The surface covered by the binder combined strands, a short loop and neighbouring helical segments of an AP2-like DNA-binding integrase domain-containing protein from Roseibacillus ishigakijimensis. The binder was a nanobody of 116 residues, numbered here sequentially along its chain. All structures and changes in binding were computed, and none was measured in the laboratory.

Target sequence: MKSKPNLTRFTYETAAFEGWRLCISRGGKTFTKYYSDKQFGGPRQSLAAAESKLAALKDLLENSRKMNGKLTQTTIRKAEKLLKEG

Starting nanobody: QVQLVESGGGLVRTGGSLRLSCAASGSLNEDDFVKWYRQAPGLQREWIATIVYDGVTDYASSVEGRFTGSRENEETVYLYLNNLEPEDTAVYYCEVYDVDTGESYWGQGTQVTVSS

The predicted pose of the binder on its target:
Amino acid sequence: MKSKPNLTRFTYETAAFEGWRLCISRGGKTFTKYYSDKQFGGPRQSLAAAESKLAALKDLLENSRKMNGKLTQTTIRKAEKLLKEG
Amino acid sequence: QVQLVESGGGLVRTGGSLRLSCAASGSLNEDDFVKWYRQAPGLQREWIATIVYDGVTDYASSVEGRFTGSRENEETVYLYLNNLEPEDTAVYYCEVYDVDTGESYWGQGTQVTVSS
Repeated sequence: MKSKPNLTRFTYETAAFEGWRLCISRGGKTFTKYYSDKQFGGPRQSLAAAESKLAALKDLLENSRKMNGKLTQTTIRKAEKLLKEG
Repeated sequence: QVQLVESGGGLVRTGGSLRLSCAASGSLNEDDFVKWYRQAPGLQREWIATIVYDGVTDYASSVEGRFTGSRENEETVYLYLNNLEPEDTAVYYCEVYDVDTGESYWGQGTQVTVSS
């Protein structure tokens, strides 16, 4: 499986980890979360979890108001809470 | 130039437990994987666990269910060794691996000895 925007694929051969990294930056803040193939039951399942969270996170960030080109603390807290939820 | 120090090794009886730590001289970041390896006398170095930024850990089958990795903060990662067996006797090493640059740093190792 190949990496795509905001979703990086890792394998045991390169990183001793099989899974996906979600990484997105908006308004000077970077949000990161890892999804293990083992935790989710396979590479398709971990990708689906990552894609679902990425879509929700993009929607939150694109619909938020910014102050001086930066995310508000309220938006940052919402995004961080969103990432922690399963 | 991150420096790593492993600690927590020692002599324990079969069935015992130890906690190993990997302490970095600087902050680890979101792209730093902490990998644990071990090397028994006369054998090749064996990967045993990878701990990523948010604490997600993958294990080799030989240790899964007995060993638990934990990333406590930006500087320290632990490996909990439970239900130890004589076959777990080895020098345990941590490696910090930056997945984006490919740079890695190794500690000196900590000896674990499991007596029957």

On the target, F10, R21, T32 to Y34 and S36 lay in strands, A16 to E18 in the loop, and Y12, T14, A15 and K38 in helices. Every mutation was made in the nanobody, and each design was built from and compared with the reference, the best sequence up to that point.

The first design carried D58F in CDR2. The aspartate had hydrogen-bonded to target Y12, S36 and the backbone of E18, and packed against Y12 and F17. The mutation was flagged as probably binding far more loosely than the reference. No reliable complex emerged, perhaps because a phenyl ring is bulky and cannot replace the carboxylate's hydrogen bonds.

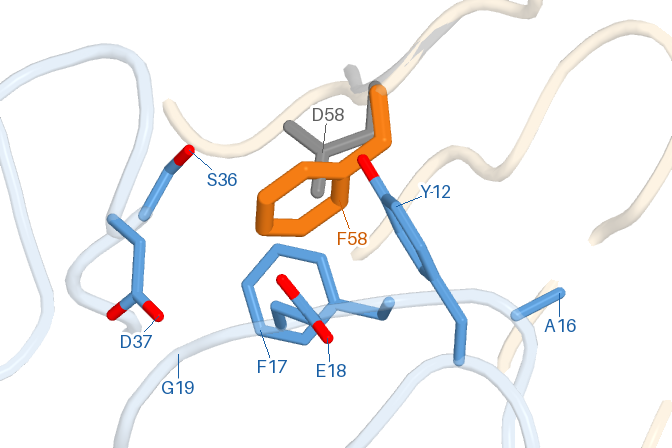
D58F overlaid on the earlier pose near target Y12, F17, E18 and S36, with the old side chain in gray, the new one in orange and target residues in blue. These views use one predicted model apiece and draw its polar contacts as dashes; the text counts only contacts that most of the models share.

V52W and Y53H altered adjacent CDR2 residues, of which the valine had rested on target F17 and Y34 and the tyrosine on Y34. The calculations indicated that the pair strongly disfavored complex formation. The binding geometry was unresolved. An indole may have been too large for the valine's place, although the histidine could also have contributed.

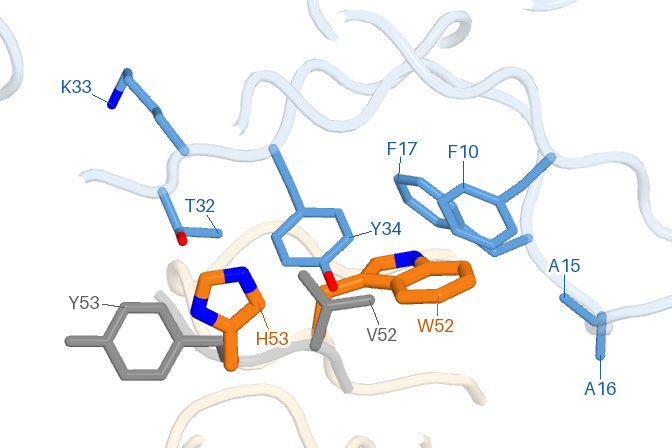
V52W and Y53H overlaid on the earlier pose beside target F17 and Y34.

D31Q and T50E were tested together. D31, in CDR1, had formed a salt bridge with target R21, while T50, in CDR2, had packed on target A16 and hydrogen-bonded to its backbone. The predicted outcome was a less stable complex, and the nanobody could not be placed with confidence. Glutamine removed the charge facing the arginine, and glutamate brought a longer, charged side chain to the loop, so either could have been responsible.

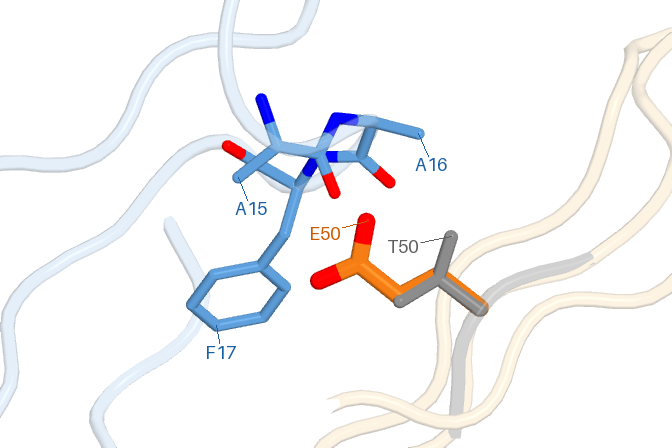
T50E overlaid on the earlier pose beside target A15, A16 and F17.

The next design combined T50N, at the same contact with target A16, and Y59Q, at a CDR2 residue whose backbone had hydrogen-bonded to target K38. Its modelled binding fell far short of the reference, with no dependable pose. Since glutamine could in principle retain a backbone bond, a poor fit of asparagine against the loop seemed plausible, though the mutations were not separated.

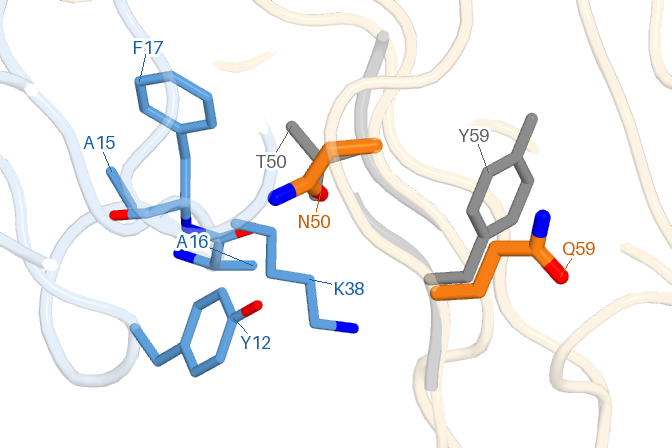
T50N and Y59Q overlaid on the earlier pose near target A16, F17 and K38.

E30D shortened a CDR1 glutamate that had hydrogen-bonded to target T32 and, through its backbone, to Y34. It was paired with V52P, at the contact with target F17 and Y34. Together they were expected to make the nanobody a much less potent binder. The position of the nanobody remained uncertain. Proline restricts the backbone and may have distorted CDR2, while aspartate may have lacked the necessary reach.

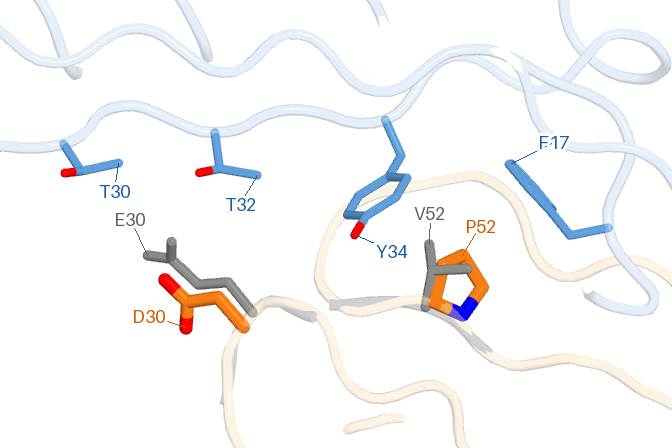
E30D and V52P overlaid on the earlier pose near target F17, T32 and Y34.

V52T, made alone, exchanged a methyl group for a hydroxyl in the side chain lying on target F17 and Y34. This design was marked as probably much tighter in binding and became the reference. Threonine kept both contacts, presumably because it shares the branched shape of valine. Elsewhere, D54 gained packing on target K33, V56 on target Y34, and D58 formed a salt bridge with target K38. Lost were the packing of T50 on target A16 and of Y53 on target Y34, and the bond from D58 to target S36. The hydroxyl had no evident target partner, so the benefit may have come from a resettling of CDR2.

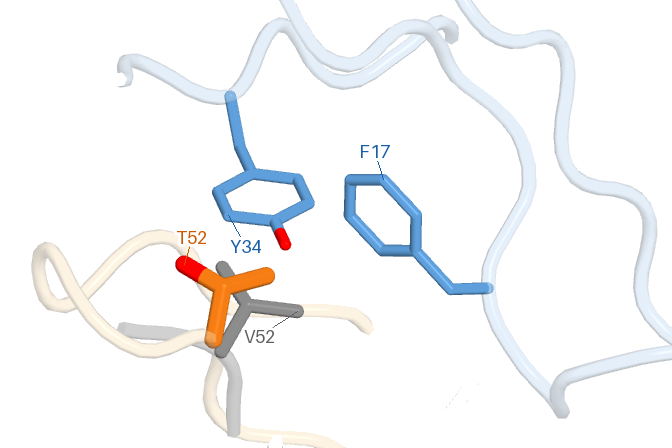
V52T beside target F17 and Y34.

T52L and D58L placed leucine at both the contact with target F17 and Y34 and the site bonded to target Y12, E18 and K38. According to the calculations, complex formation was heavily disfavored. No convincing arrangement was found. Leucine could supply none of the aspartate's polar interactions and may also have been too long for position 52.

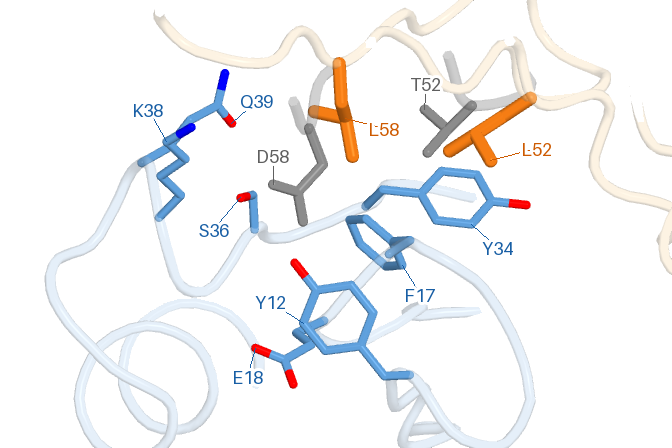
T52L and D58L near target Y12, F17, E18, Y34 and K38.

F33W and Y97N followed. F33, in CDR1, had packed on target A15, F17 and Y34, and Y97, in CDR3, had hydrogen-bonded to the backbone of target T14. The result was a large predicted destabilization, and the new side chains could not be located reliably. The larger ring at 33 may have crowded the interface, or asparagine may have been too short to reach the helix.

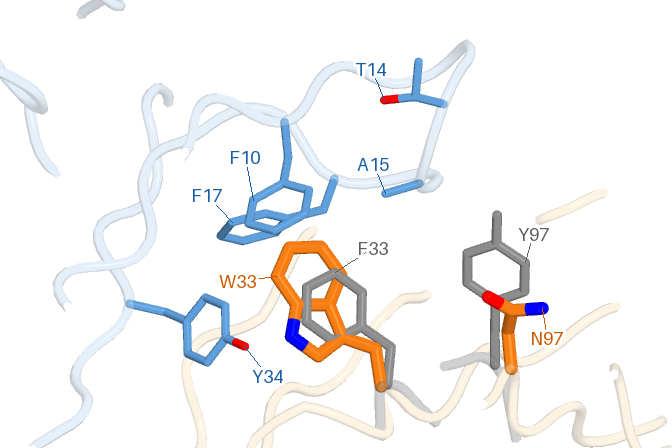
F33W and Y97N overlaid on the earlier pose near target T14, A15, F17 and Y34.

F33I changed the same phenylalanine, and D100W replaced a CDR3 aspartate that had formed a salt bridge with target R21. In computed binding, this variant greatly underperformed the reference. It gave no trustworthy pose, which could reflect the loss of a flat ring against the target's aromatic residues, the loss of a charge pair, or both.

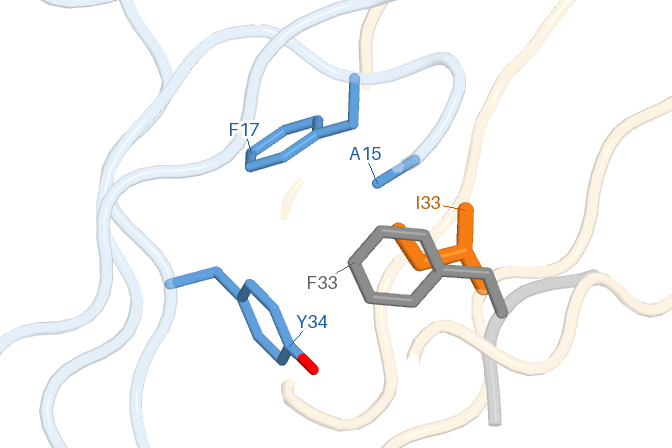
F33I beside target A15, F17 and Y34.

K35I and T50F both faced the target loop, where K35, in CDR1, had only brushed A15 and A16, and T50 had bonded to the A16 backbone. The prediction was that they would render the nanobody far less potent at binding. How it would sit was unclear. Neither replacement offered a side-chain hydrogen bond to the target backbone, and phenylalanine probably needed more room than was available.

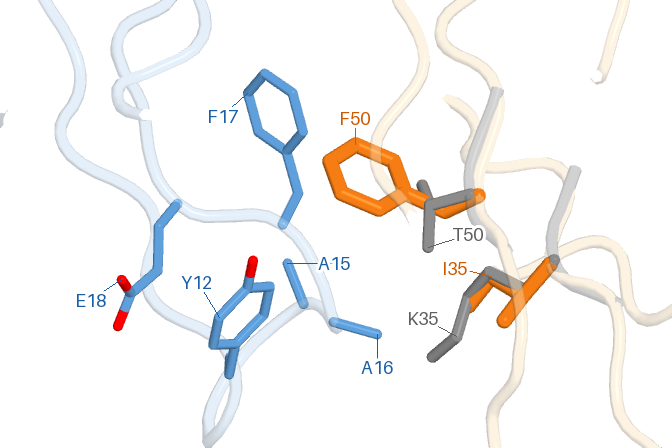
K35I and T50F overlaid on the earlier pose near target A15, A16 and F17.

E30D was then examined alone. In the current reference, the glutamate had packed on target T32 and made a backbone hydrogen bond to target Y34. The design was flagged as probably a looser binder. Aspartate held no persistent contact with the target, and because the charge was unchanged, its shorter reach was a likely cause.

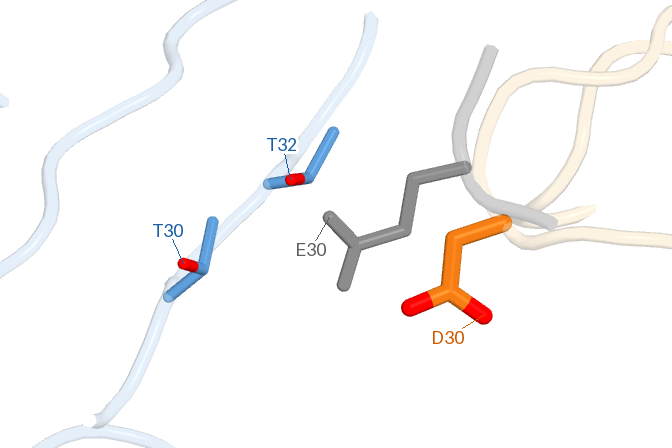
E30D near target T30 and T32.

Y53S and Y97W replaced a tyrosine that by now only grazed target Y34 and another that had bonded to the backbone of target T14. The calculations indicated that the pair favored complex formation, and both were carried forward. S53 remained marginal, whereas W97 packed on target F10, T14 and A15. The broader indole plausibly outweighed the lost hydrogen bond, although its effect was not isolated. E30 also lost its contacts with target T32 and Y34, suggesting that they were dispensable in this setting.

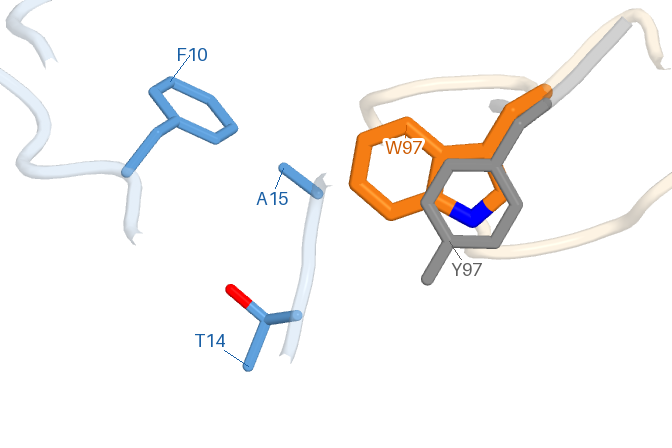
Y97W beside target F10, T14 and A15.

T52S removed a methyl group from the contact with target F17 and Y34, while W97Y restored tyrosine where the indole had covered target F10, T14 and A15. The modelled outcome was a severely destabilized complex with no well-defined pose. Both mutations reduced the nonpolar surface available for packing, but their shares of the loss were unknown.

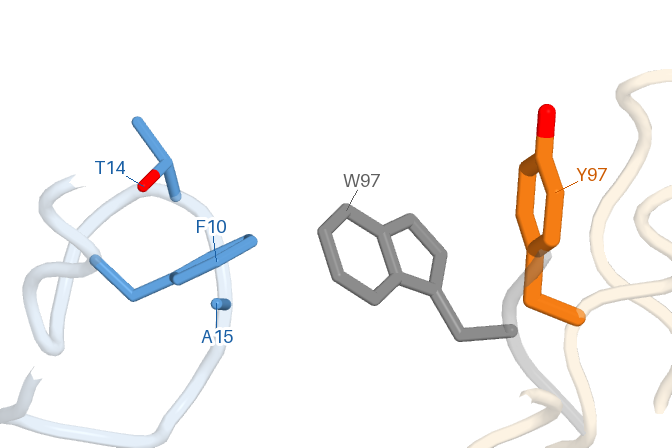
W97Y overlaid on the earlier pose beside target F10, T14 and A15.

T52W was the sole mutation in the next design, again at the threonine resting on target F17 and Y34. Its predicted binding lagged far behind the reference, and no credible complex was obtained. With no accompanying mutation, this result supported the inference that the space beside these rings suited only a compact side chain.

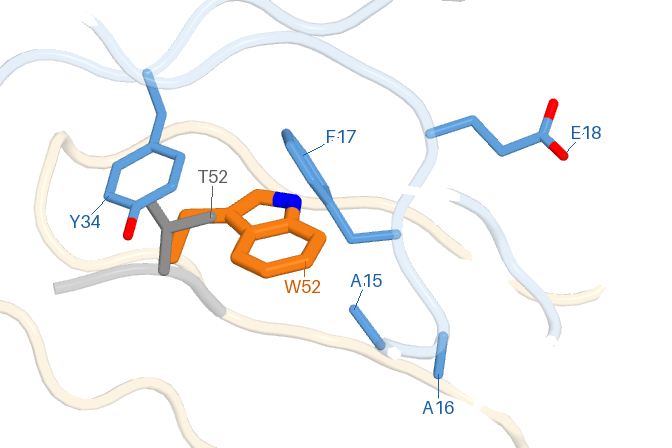
T52W overlaid on the earlier pose near target A16, F17 and Y34.

D32Y changed a CDR1 residue with no lasting target contact, and T50S trimmed the residue bonded to the backbone of target A16. The pair was expected to make the nanobody a more potent binder, and this design became the reference. S50 kept the hydrogen bond, and the new Y32 remained out of steady contact. Packing appeared between F33 and target F10, D58 and target F17, and E64 and target K38. A smaller hydroxyl residue may have let the surfaces settle together, though the tyrosine could equally have acted indirectly through CDR1.

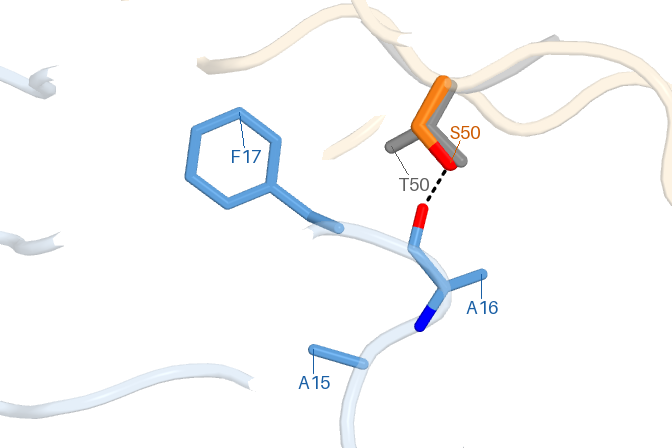
T50S beside target A15, A16 and F17.

D31Y was combined with F33I. D31 had paired with target R21 and both bonded to and packed on target Y34, while F33 had lain against target F10, F17 and Y34. Binding was judged probably far looser than in the reference. Y31 only skimmed target R21 and T30, and I33 kept target F10 and Y34 but lost F17. D58 also lost target F17 and E18, and E64 its packing on target K38, suggesting that the disturbance in CDR1 spread across the interface.

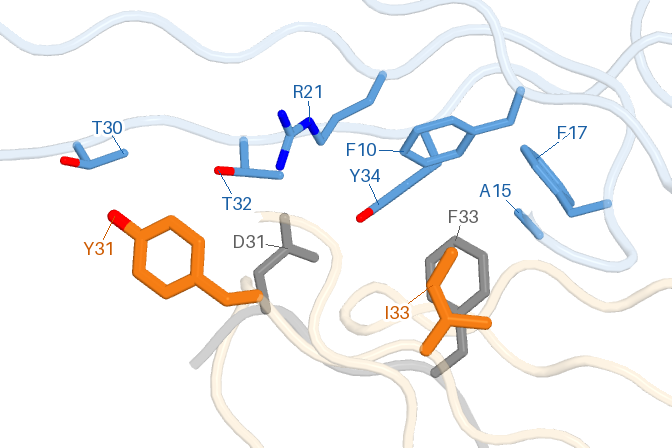
D31Y and F33I among target F10, F17, R21, T30 and Y34.

T57L altered a CDR2 residue in slight contact with target S36, and D100Y replaced the CDR3 partner of target R21. The calculations showed complex formation to be strongly disfavored. L57 made no stable contact and Y100 scarcely reached the arginine, while D58 and E64 lost the same contacts as in the preceding design. The missing salt bridge was the more obvious explanation, although leucine could have disturbed the adjacent D58.

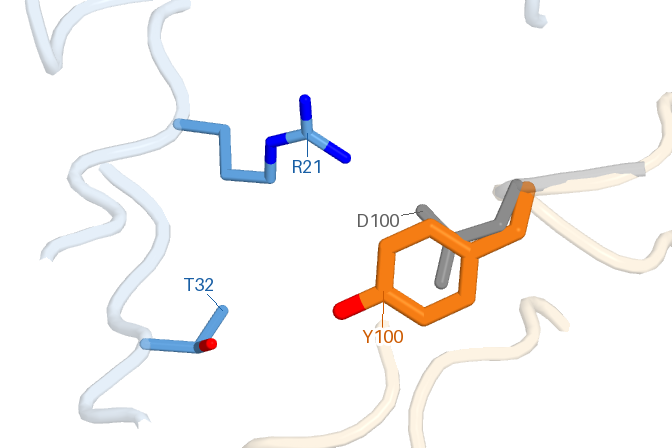
D100Y near target R21 and T32.

D31A removed the carboxylate that had engaged target R21 and Y34, and Y59W enlarged the residue whose backbone had bonded to target K38. The predicted outcome was a much less stable complex. W59 preserved its bond, but A31 had no steady contact, F33 lost target F10, and D58 lost target F17 and E18. This pointed to the loss of the aspartate, without excluding an effect of the tryptophan.

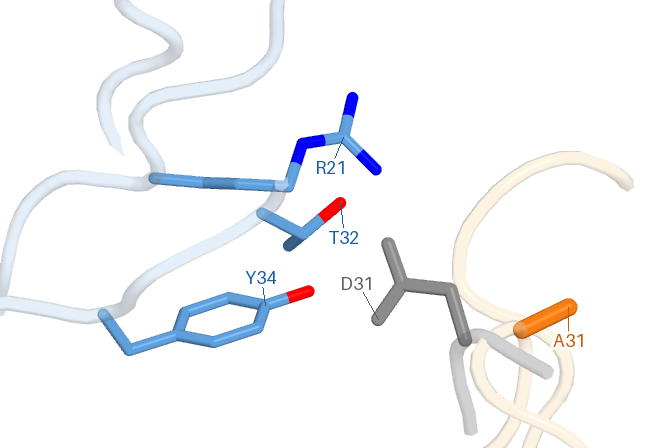
D31A near target R21, T32 and Y34.

The best design overall was the one obtained with D32Y and T50S, which also retained V52T, Y53S and Y97W. It had a confidently modelled interface and was predicted to bind far better than the starting nanobody.

Final nanobody: QVQLVESGGGLVRTGGSLRLSCAASGSLNEDYFVKWYRQAPGLQREWIASITSDGVTDYASSVEGRFTGSRENEETVYLYLNNLEPEDTAVYYCEVWDVDTGESYWGQGTQVTVSS

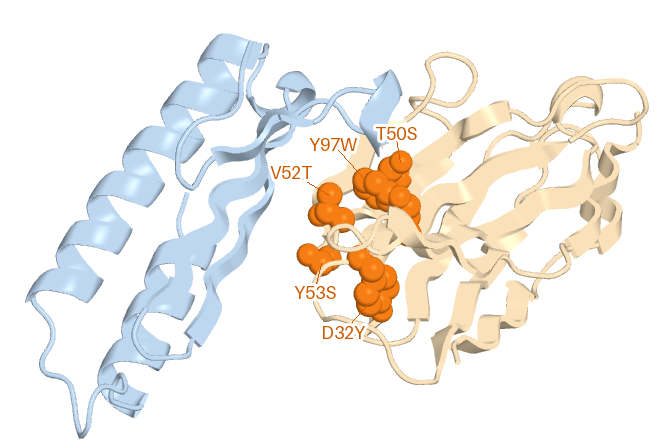
The final complex, with the target in pale blue, the binder in pale orange and the side chains that differ from the start as orange spheres.

Taken together, the predictions favored a binder that covered the target's F10, F17 and Y34 with closely fitted side chains: phenylalanine at 33, a compact, branched threonine at 52, and tryptophan at 97, which also reached target A15. W47, V56 and V99 supplied further packing, although they were never varied. Against the backbone of target A16, a small hydroxyl residue at 50 was preferred. Around this core the predictions favored acidic residues, with D31 and D100 facing target R21, and D58 bonding to target Y12 and E18 and joining E64 at target K38.

The changes to avoid were removal of the aspartates at 31, 58 and 100, added bulk at 50 or 52, and replacement of the phenylalanine at 33. Single mutations supported this directly at 52 and 58, whereas the preferences at 31, 33, 50, 97 and 100 were inferred from paired mutations and remained less certain.